Binder substitutions against arsenate reductase ArsC

The binder covers a patch of arsenate reductase ArsC made of a short, partly nonpolar stretch of helix and the loops around it, which carry exposed arginines and backbone groups. The starting design is a helical minibinder of 68 residues. Every structure and effect described here is computed, and none has been confirmed by experiment.

Target sequence: MPETDPVSTENTDHVEPPQPTVLFVCARNAGRSQMADAFLSELAGDRVRVHSAGPQPGERINPLVVQAMAEVGIDLSGRTPTQLTDAAVGESDVVVTTSGADACTTLPGQDHEDWPVEDVAGKTLAEVRAIRDDIRVRVELLAARLAPTSGPGER

Starting binder sequence: GRTARDIIEEFKEYYEEYGLEYLSEEQAREILEIFLNIYAGEAVENEEERDELYEEALEFIREQLARR

Backbone model:
Amino acid sequence: MPETDPVSTENTDHVEPPQPTVLFVCARNAGRSQMADAFLSELAGDRVRVHSAGPQPGERINPLVVQAMAEVGIDLSGRTPTQLTDAAVGESDVVVTTSGADACTTLPGQDHEDWPVEDVAGKTLAEVRAIRDDIRVRVELLAARLAPTSGPGER
Amino acid sequence: GRTARDIIEEFKEYYEEYGLEYLSEEQAREILEIFLNIYAGEAVENEEERDELYEEALEFIREQLARR
Repeated sequence: MPETDPVSTENTDHVEPPQPTVLFVCARNAGRSQMADAFLSELAGDRVRVHSAGPQPGERINPLVVQAMAEVGIDLSGRTPTQLTDAAVGESDVVVTTSGADACTTLPGQDHEDWPVEDVAGKTLAEVRAIRDDIRVRVELLAARLAPTSGPGER
Repeated sequence: GRTARDIIEEFKEYYEEYGLEYLSEEQAREILEIFLNIYAGEAVENEEERDELYEEALEFIREQLARR
């Protein structure tokens, strides 16, 4: 009884390979993780599932972050901070934290990165722009590793 | 929807949450302008209402700085 006959042919025709899933985390999901989410979504959203969350979500995205991202053509005004959940962590292939106080436990088979990126709290717009640009470079490098097609940073 | 009172309350919460009392008045005013441009929306549809909202928020900023 051939085990390969109907299953291998039909499954190949209907099943797309799973996309890697990336979760960005910062304390309030109102600054750093929102910028990272937006940059990766813009760069590779057709090839990577991107989410962001925080253990203590804020009421809104930091207005300096909204302004700084708008300056590079990305509109965050429709986004709302999201509560970090165990389900979101468990569904992710890569979890990126932006503070040394991790809110997430690393799971088997999951990549975990911690990006030493300054909090936007108490910063001026000029300082937030510098944080934005640092995150953009980190996202470009991550995208090149996870979803290589054209070179990172061409967008 | 949101009212001008809602916007002032939101700004006060943001001001405290992000530690803006440690900035100068000039820096906090710049941030107030950005906050209003992004989040005041339909609650502030003309310059008179915006000026009134700005002045109320600025009074709050000055009260916070006076406590330092």

In the starting model, the binder's first helix meets target R28, R60, N62, P63 and the loop at A121 and G122. Its second helix lies along target R60 to Q67. Each candidate is made from the running best and compared with it, and all substitutions are in the binder.

1. Problem: Is I34→Y deleterious to binding of the target? Solution: Yes, it is predicted to be highly deleterious. Binder I34, in the second helix, rests against target P63, L64 and Q67, and with tyrosine there the binder has no reliable modelled placement. A long aromatic ring probably cannot fit where the compact isoleucine does. The starting design remains the running best.

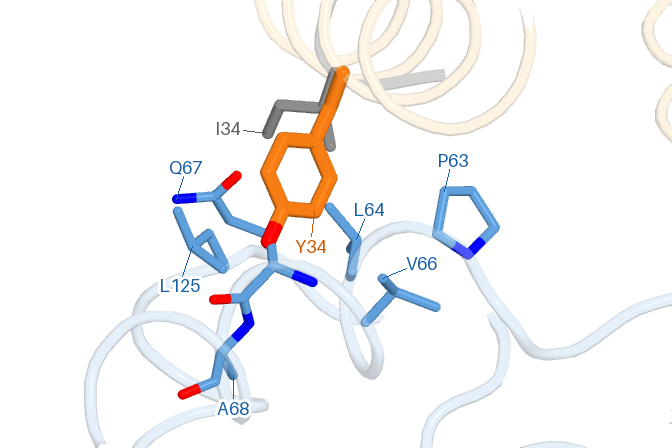
I34→Y is overlaid on the earlier pose near target P63, L64 and Q67, with the old side chain gray, the new one orange and target residues blue. Each close-up shows one of several predicted models, with close polar atoms joined by dashes; the text follows the consensus of the predictions, so the two can differ.

2. Problem: Would Y18→H with I34→M strengthen how the binder grips the target? Solution: No, the predicted grip is far weaker, and the pair is dropped. Binder Y18, in the first helix, lies against target N62 and A121 and makes a backbone-to-backbone hydrogen bond with G122. Histidine is smaller and more polar, while methionine replaces I34's branched shape with a flexible chain. No dependable pose emerges, and either substitution could be responsible.

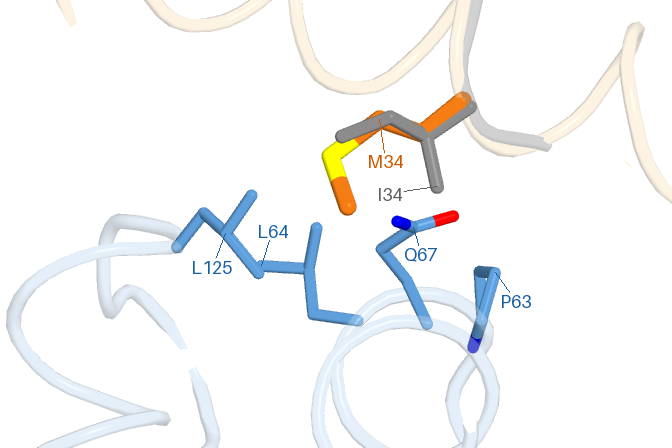
I34→M is overlaid on the earlier pose beside target P63, L64, Q67 and L125.

3. Problem: What's the verdict on Y18→F? Solution: Unfavourable, with weaker predicted binding, so Y18 stays. Phenylalanine keeps the ring that lay against target N62 and A121 and loses only the hydroxyl, yet the binder's position becomes uncertain. The hydrogen bond to target G122 uses the backbone, so the contacts do not explain the loss.

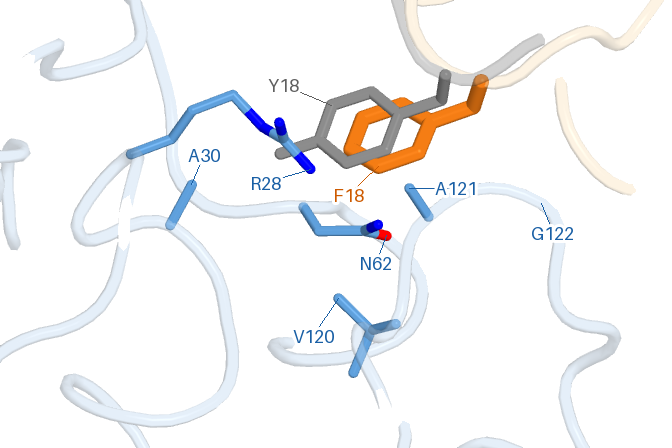
Y18→F is shown with target N62, A121 and G122.

4. Problem: Is I38→Q deleterious to binding? Solution: Yes, severely so in the prediction, and it is rejected. Binder I38, a turn along from I34, covers target P63, V66 and Q67. With glutamine, no convincing complex forms in the model. Proline and valine side chains offer an amide no hydrogen-bonding partner, which may make a polar group costly here.

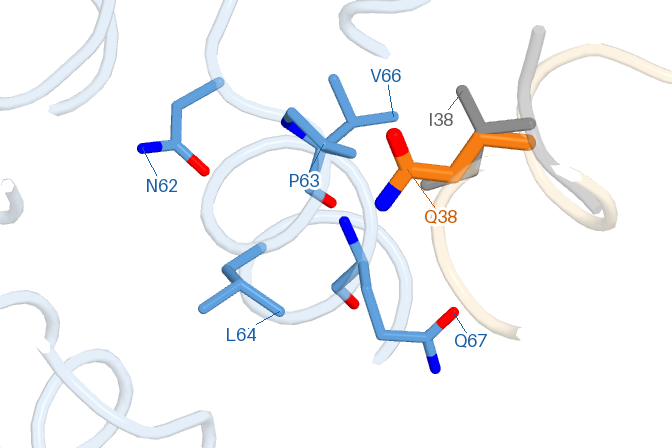
I38→Q is overlaid on the earlier pose near target P63, V66 and Q67.

5. Problem: Would N37→E with I38→E strengthen the grip? Solution: No, the pair is expected to weaken it and is not kept. Binder N37 has no consistent contact with the target, whereas position 38 now brings a negative charge toward target P63 and V66. The pose becomes unreliable. The cost of burying a carboxylate is a plausible cause, though the two substitutions are not separated.

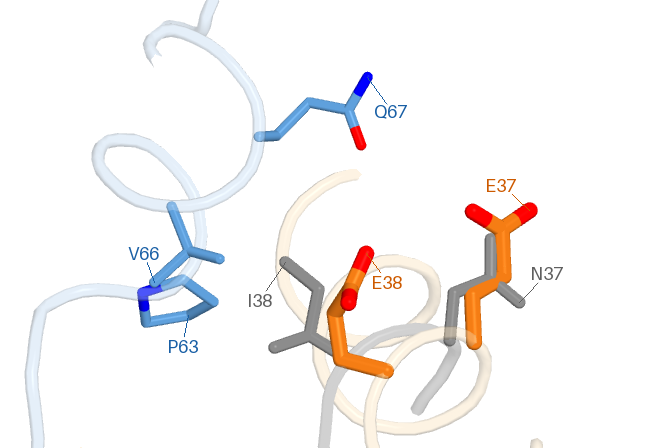
I38→E and N37→E are overlaid on the earlier pose by target P63, V66 and Q67.

6. Problem: What's the verdict on I38→N? Solution: Very unfavourable, with much weaker computed binding, so I38 stays. Asparagine is close to isoleucine in size, but the binder no longer settles clearly against target P63, V66 and Q67. Since both the shorter and the longer amide fare badly, this spot seems to need nonpolar character.

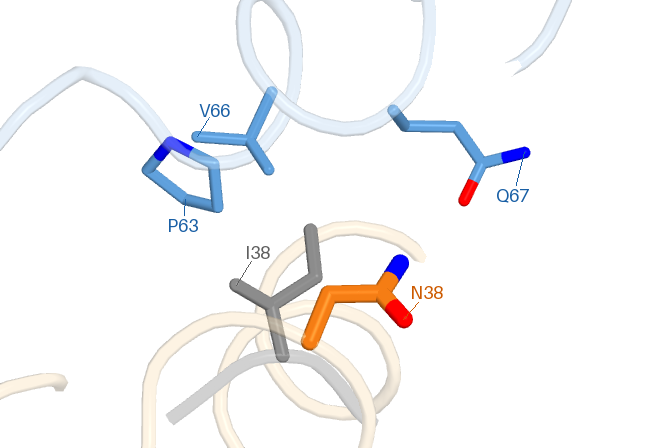
I38→N is overlaid on the earlier pose facing target P63, V66 and Q67.

7. Problem: Is E17→D with I31→K deleterious to binding? Solution: Yes, a large loss is predicted, and neither is retained. Binder E17, in the first helix, forms a salt bridge with target R28, and binder I31, in the second, touches target L64. Aspartate keeps the charge with less reach, while lysine puts a charge beside a leucine. Either might explain why no trustworthy pose is found.

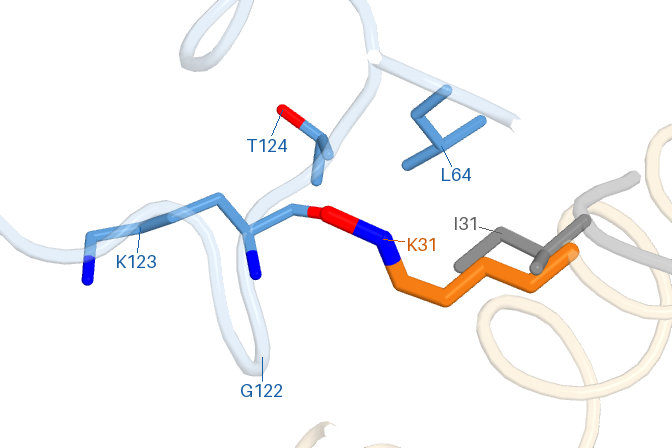
I31→K is shown with target L64, G122, K123 and T124.

8. Problem: Would E17→D with Y18→R strengthen the grip? Solution: No, the modelled grip weakens greatly, and the starting design remains the running best. The acid facing target R28 is again shortened, and the ring against target N62 and A121 gives way to a positive side chain that R28 might repel. The binder's placement is unresolved. E17→D has now appeared in two poor pairs, but its own effect is unknown.

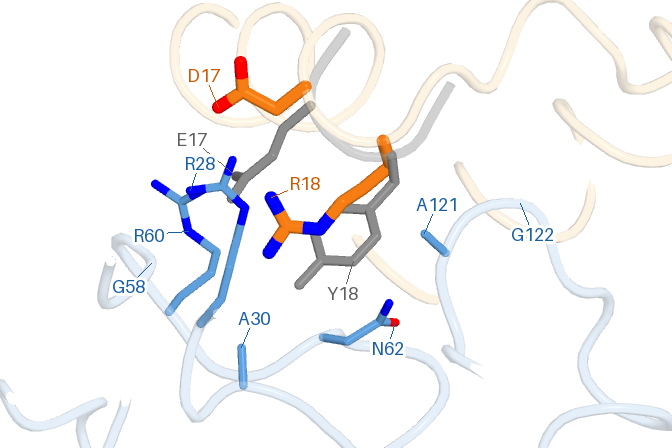
Y18→R and E17→D are overlaid on the earlier pose near target R28, N62, A121 and G122.

9. Problem: What's the verdict on G19→K? Solution: Highly favourable: predicted binding improves greatly, and this becomes the running best. Position 19 lies in the binder loop after the first helix, and neither glycine nor lysine touches the target consistently. Elsewhere, binder L20 now meets target G122 and binder Y14 hydrogen-bonds to its backbone, while binder R2 comes near the like charge of target R60. Binder E10, Y14 and Y18 lose their packing against target R60, P63 and N62, respectively. Replacing a flexible glycine may steady the loop, but the contacts alone do not account for so large a gain.

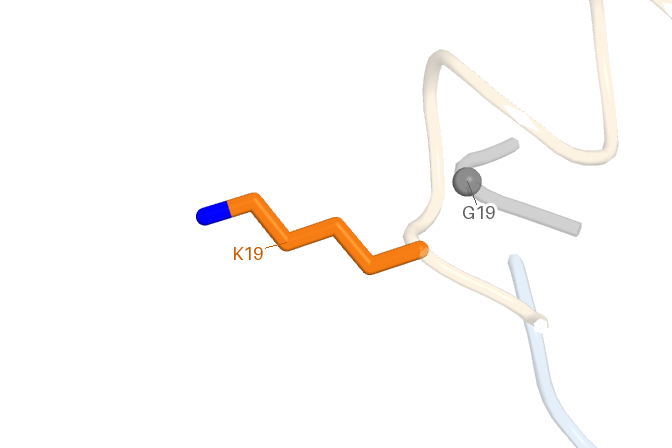
G19→K is shown with no target residue close enough to be drawn.

10. Problem: Is E30→T with F35→V deleterious to binding? Solution: Yes, strongly so by prediction, and the pair is discarded. In the running best, binder E30 hydrogen-bonds to the backbone of target L125, and binder F35 lies against target P63. Threonine may be too short for that bond, and valine lacks the flat ring that suits a proline. The model gives no secure pose, and the loss cannot be assigned to either alone.

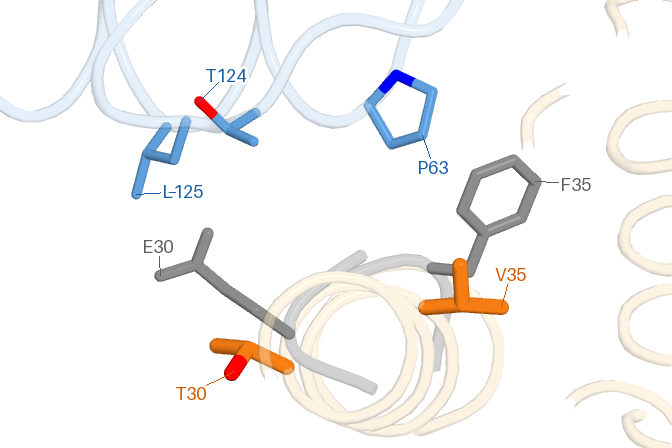
E30→T and F35→V are overlaid on the earlier pose with target P63, T124 and L125.

11. Problem: Would I38→M strengthen the grip? Solution: No, it is predicted to weaken the grip sharply and is set aside. Methionine is nonpolar, yet the binder loses its well-defined seat on target P63, V66 and Q67. Being nonpolar is apparently not enough here, and a short, branched side chain probably fits better than a long, flexible one.

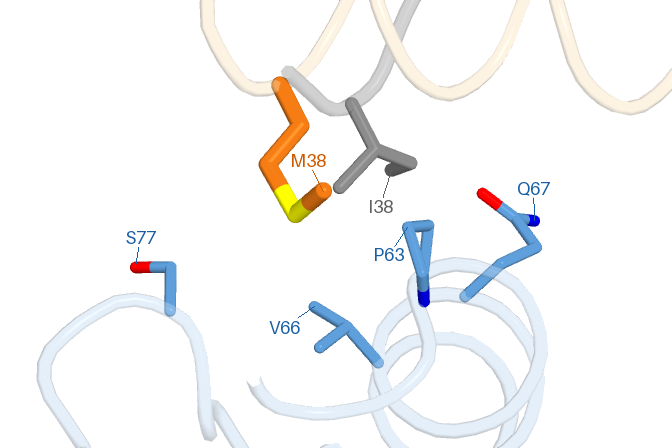
I38→M is shown near target P63, V66, Q67 and S77.

12. Problem: What's the verdict on F35→Q with Y39→M? Solution: Very unfavourable, with far weaker expected binding, so neither is kept. Binder F35 and Y39, a turn apart on the second helix, both touch target P63. Y39 also lies along target R60 and hydrogen-bonds to the backbone of I61. The pair removes both rings and the tyrosine hydroxyl, which together may explain why the docking becomes uncertain.

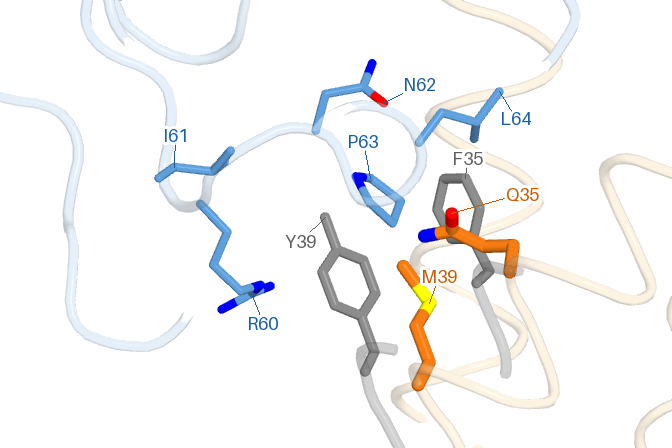
Y39→M and F35→Q are overlaid on the earlier pose beside target R60, I61 and P63.

13. Problem: Is Y39→H deleterious to binding? Solution: Yes, the computed loss is large, and Y39 stays. Histidine is aromatic and can form hydrogen bonds, but it yields no reliable pose. It is probably too short to reach the backbone of target I61 while covering R60 and P63 as tyrosine does.

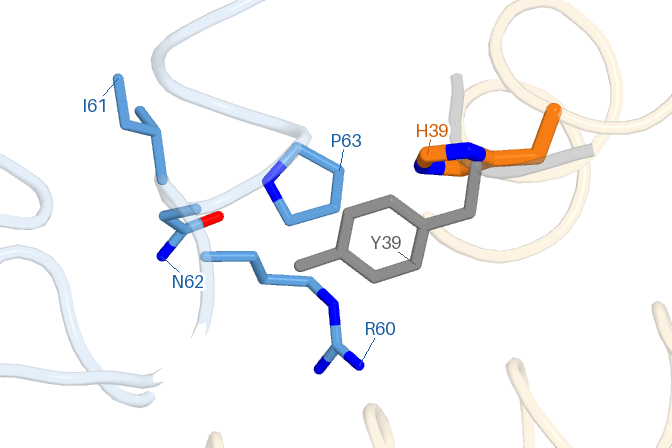
Y39→H is shown with target R60, I61, N62 and P63.

14. Problem: Would E10→Q strengthen the grip? Solution: No, the predicted grip weakens, and the running best is unchanged. Binder E10, in the first helix, makes a salt bridge with target R60, although it also sits near the negative target E59. Glutamine still touches R60 but cannot pair charges with it. Binder E13 takes up a salt bridge to R60, and binder Y14 and E17 regain packing on target P63 and R28, while Y14 and L20 let go of target G122. The original salt bridge seems worth more than relief from E59.

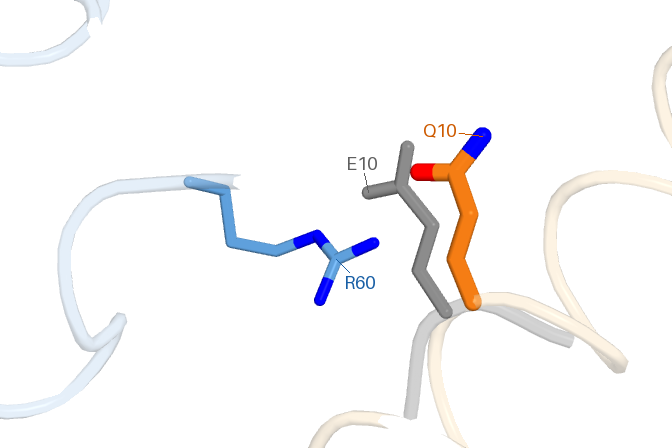
E10→Q is shown beside target R60, with the old binder overlaid on the new pose.

15. Problem: What's the verdict on Y18→M with I31→W? Solution: Neutral. Predicted binding is about the same, so the pair is not adopted. Binder Y18 lay against target A121, whereas M18 meets N62 and makes the backbone hydrogen bond with G122. Binder W31 keeps isoleucine's contact with target L64 and extends to P63. Binder Y14 shifts its hydrogen bonding from target N62 and G122 to the backbone of R60, K19 reaches target A121, and L20 leaves G122. Both positions can evidently take other largely nonpolar residues in this combination, although a gain at one could mask a loss at the other.

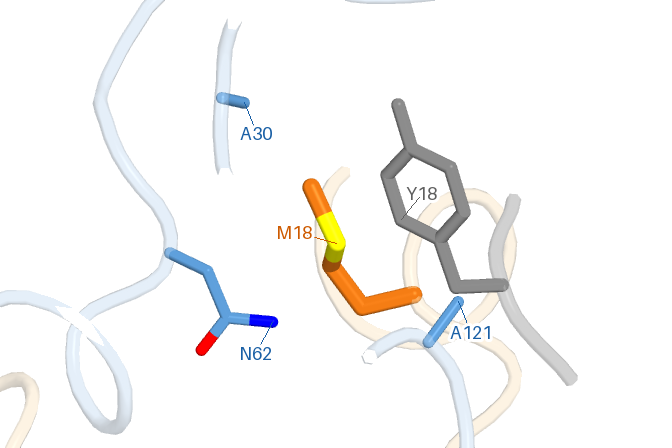
Y18→M is shown near target A30, N62 and A121, with the old binder overlaid on the new pose.

16. Problem: Is I38→V with A40→G deleterious to binding? Solution: No, it is predicted to be advantageous, and both join K19 in the running best. Binder V38 still covers target P63 and V66 but no longer reaches Q67. Position 40, at the end of the second helix, has no lasting target contact before or after. Valine keeps the branched, nonpolar shape that glutamine, glutamate, asparagine and methionine lack, and it may fit more easily than isoleucine. The gain cannot be credited to either substitution alone.

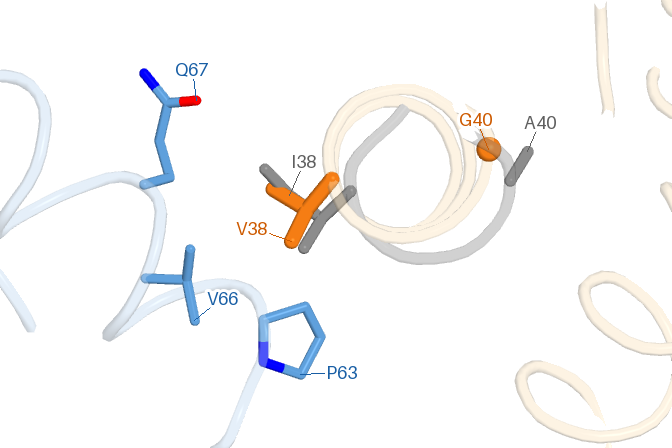
I38→V and A40→G are shown with target P63, V66 and Q67.

17. Problem: Would L20→G with L36→K strengthen the grip? Solution: No, the expected grip is much weaker, and the pair is left behind. Binder L20, in the loop, touches target G122, while L36, in the second helix, makes no regular contact with the target. The candidate has no credible docked pose. Glycine may loosen the loop, and losing either leucine could disturb the binder's own packing.

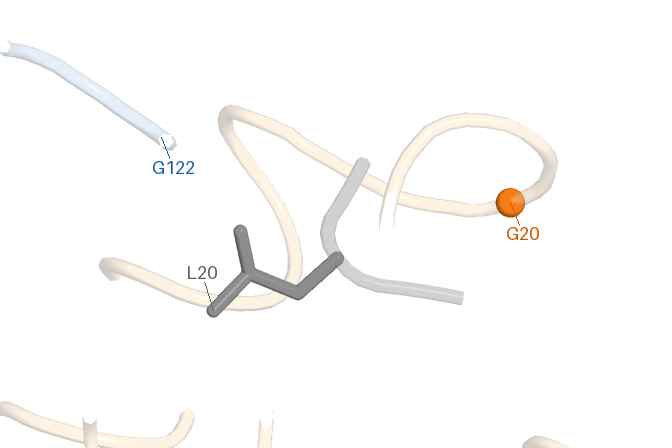
L20→G is overlaid on the earlier pose next to target G122.

18. Problem: What's the verdict on F35→Y? Solution: Favourable: modelled binding improves, and this becomes the running best. Tyrosine keeps a ring against target P63, and its hydroxyl shows no hydrogen bond to the target. Binder E10 gains packing on target R60, and binder Y14 on N62 and P63, while Y14, Y18 and L20 give up side-chain contacts with target G122. The benefit may come from a small reseating of the first helix toward the proline.

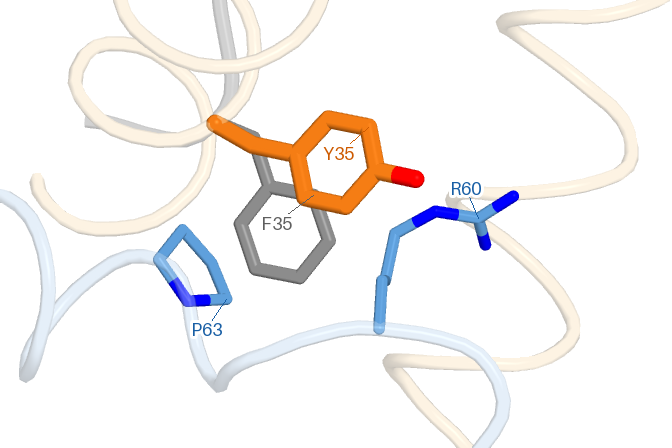
F35→Y is shown with target R60 and P63.

The best design overall is candidate 18, which carries G19→K, F35→Y, I38→V and A40→G. It is predicted to bind far better than the starting design, with a confidently modelled interface.

Final binder sequence: GRTARDIIEEFKEYYEEYKLEYLSEEQAREILEIYLNVYGGEAVENEEERDELYEEALEFIREQLARR

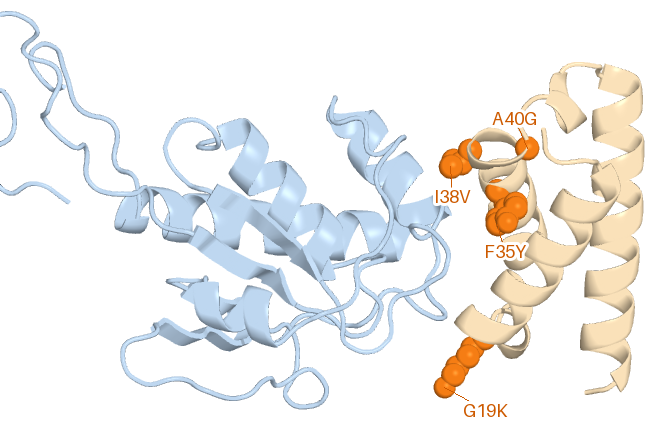
The whole final complex is shown with the target pale blue, the binder pale orange and the side chains that differ from the start as orange spheres.

The predictions favour a binder that surrounds target P63 and its neighbours L64 and V66 with well-fitted rings and branched side chains. That means isoleucine at binder position 34, valine at 38 (tested alongside G40), a nonpolar residue at 31, and tyrosines at 35 and 39, the latter reaching the backbone of target I61. Around this centre, the best model has binder Y14 and Y18 against target N62, a backbone hydrogen bond from Y18 to target G122, and glutamates at 10 and 17 paired with target R60 and R28. In the binder loop, lysine is strongly preferred to glycine at 19, even without a steady contact of its own.

The predictions argue against polar or long, flexible side chains at 38, tyrosine at 34, histidine at 39, phenylalanine at 18 and removing the charge at 10. Shortening E17, charging position 31, taking the ring from 35 and removing L20 also look risky, though each was tested only as part of a pair.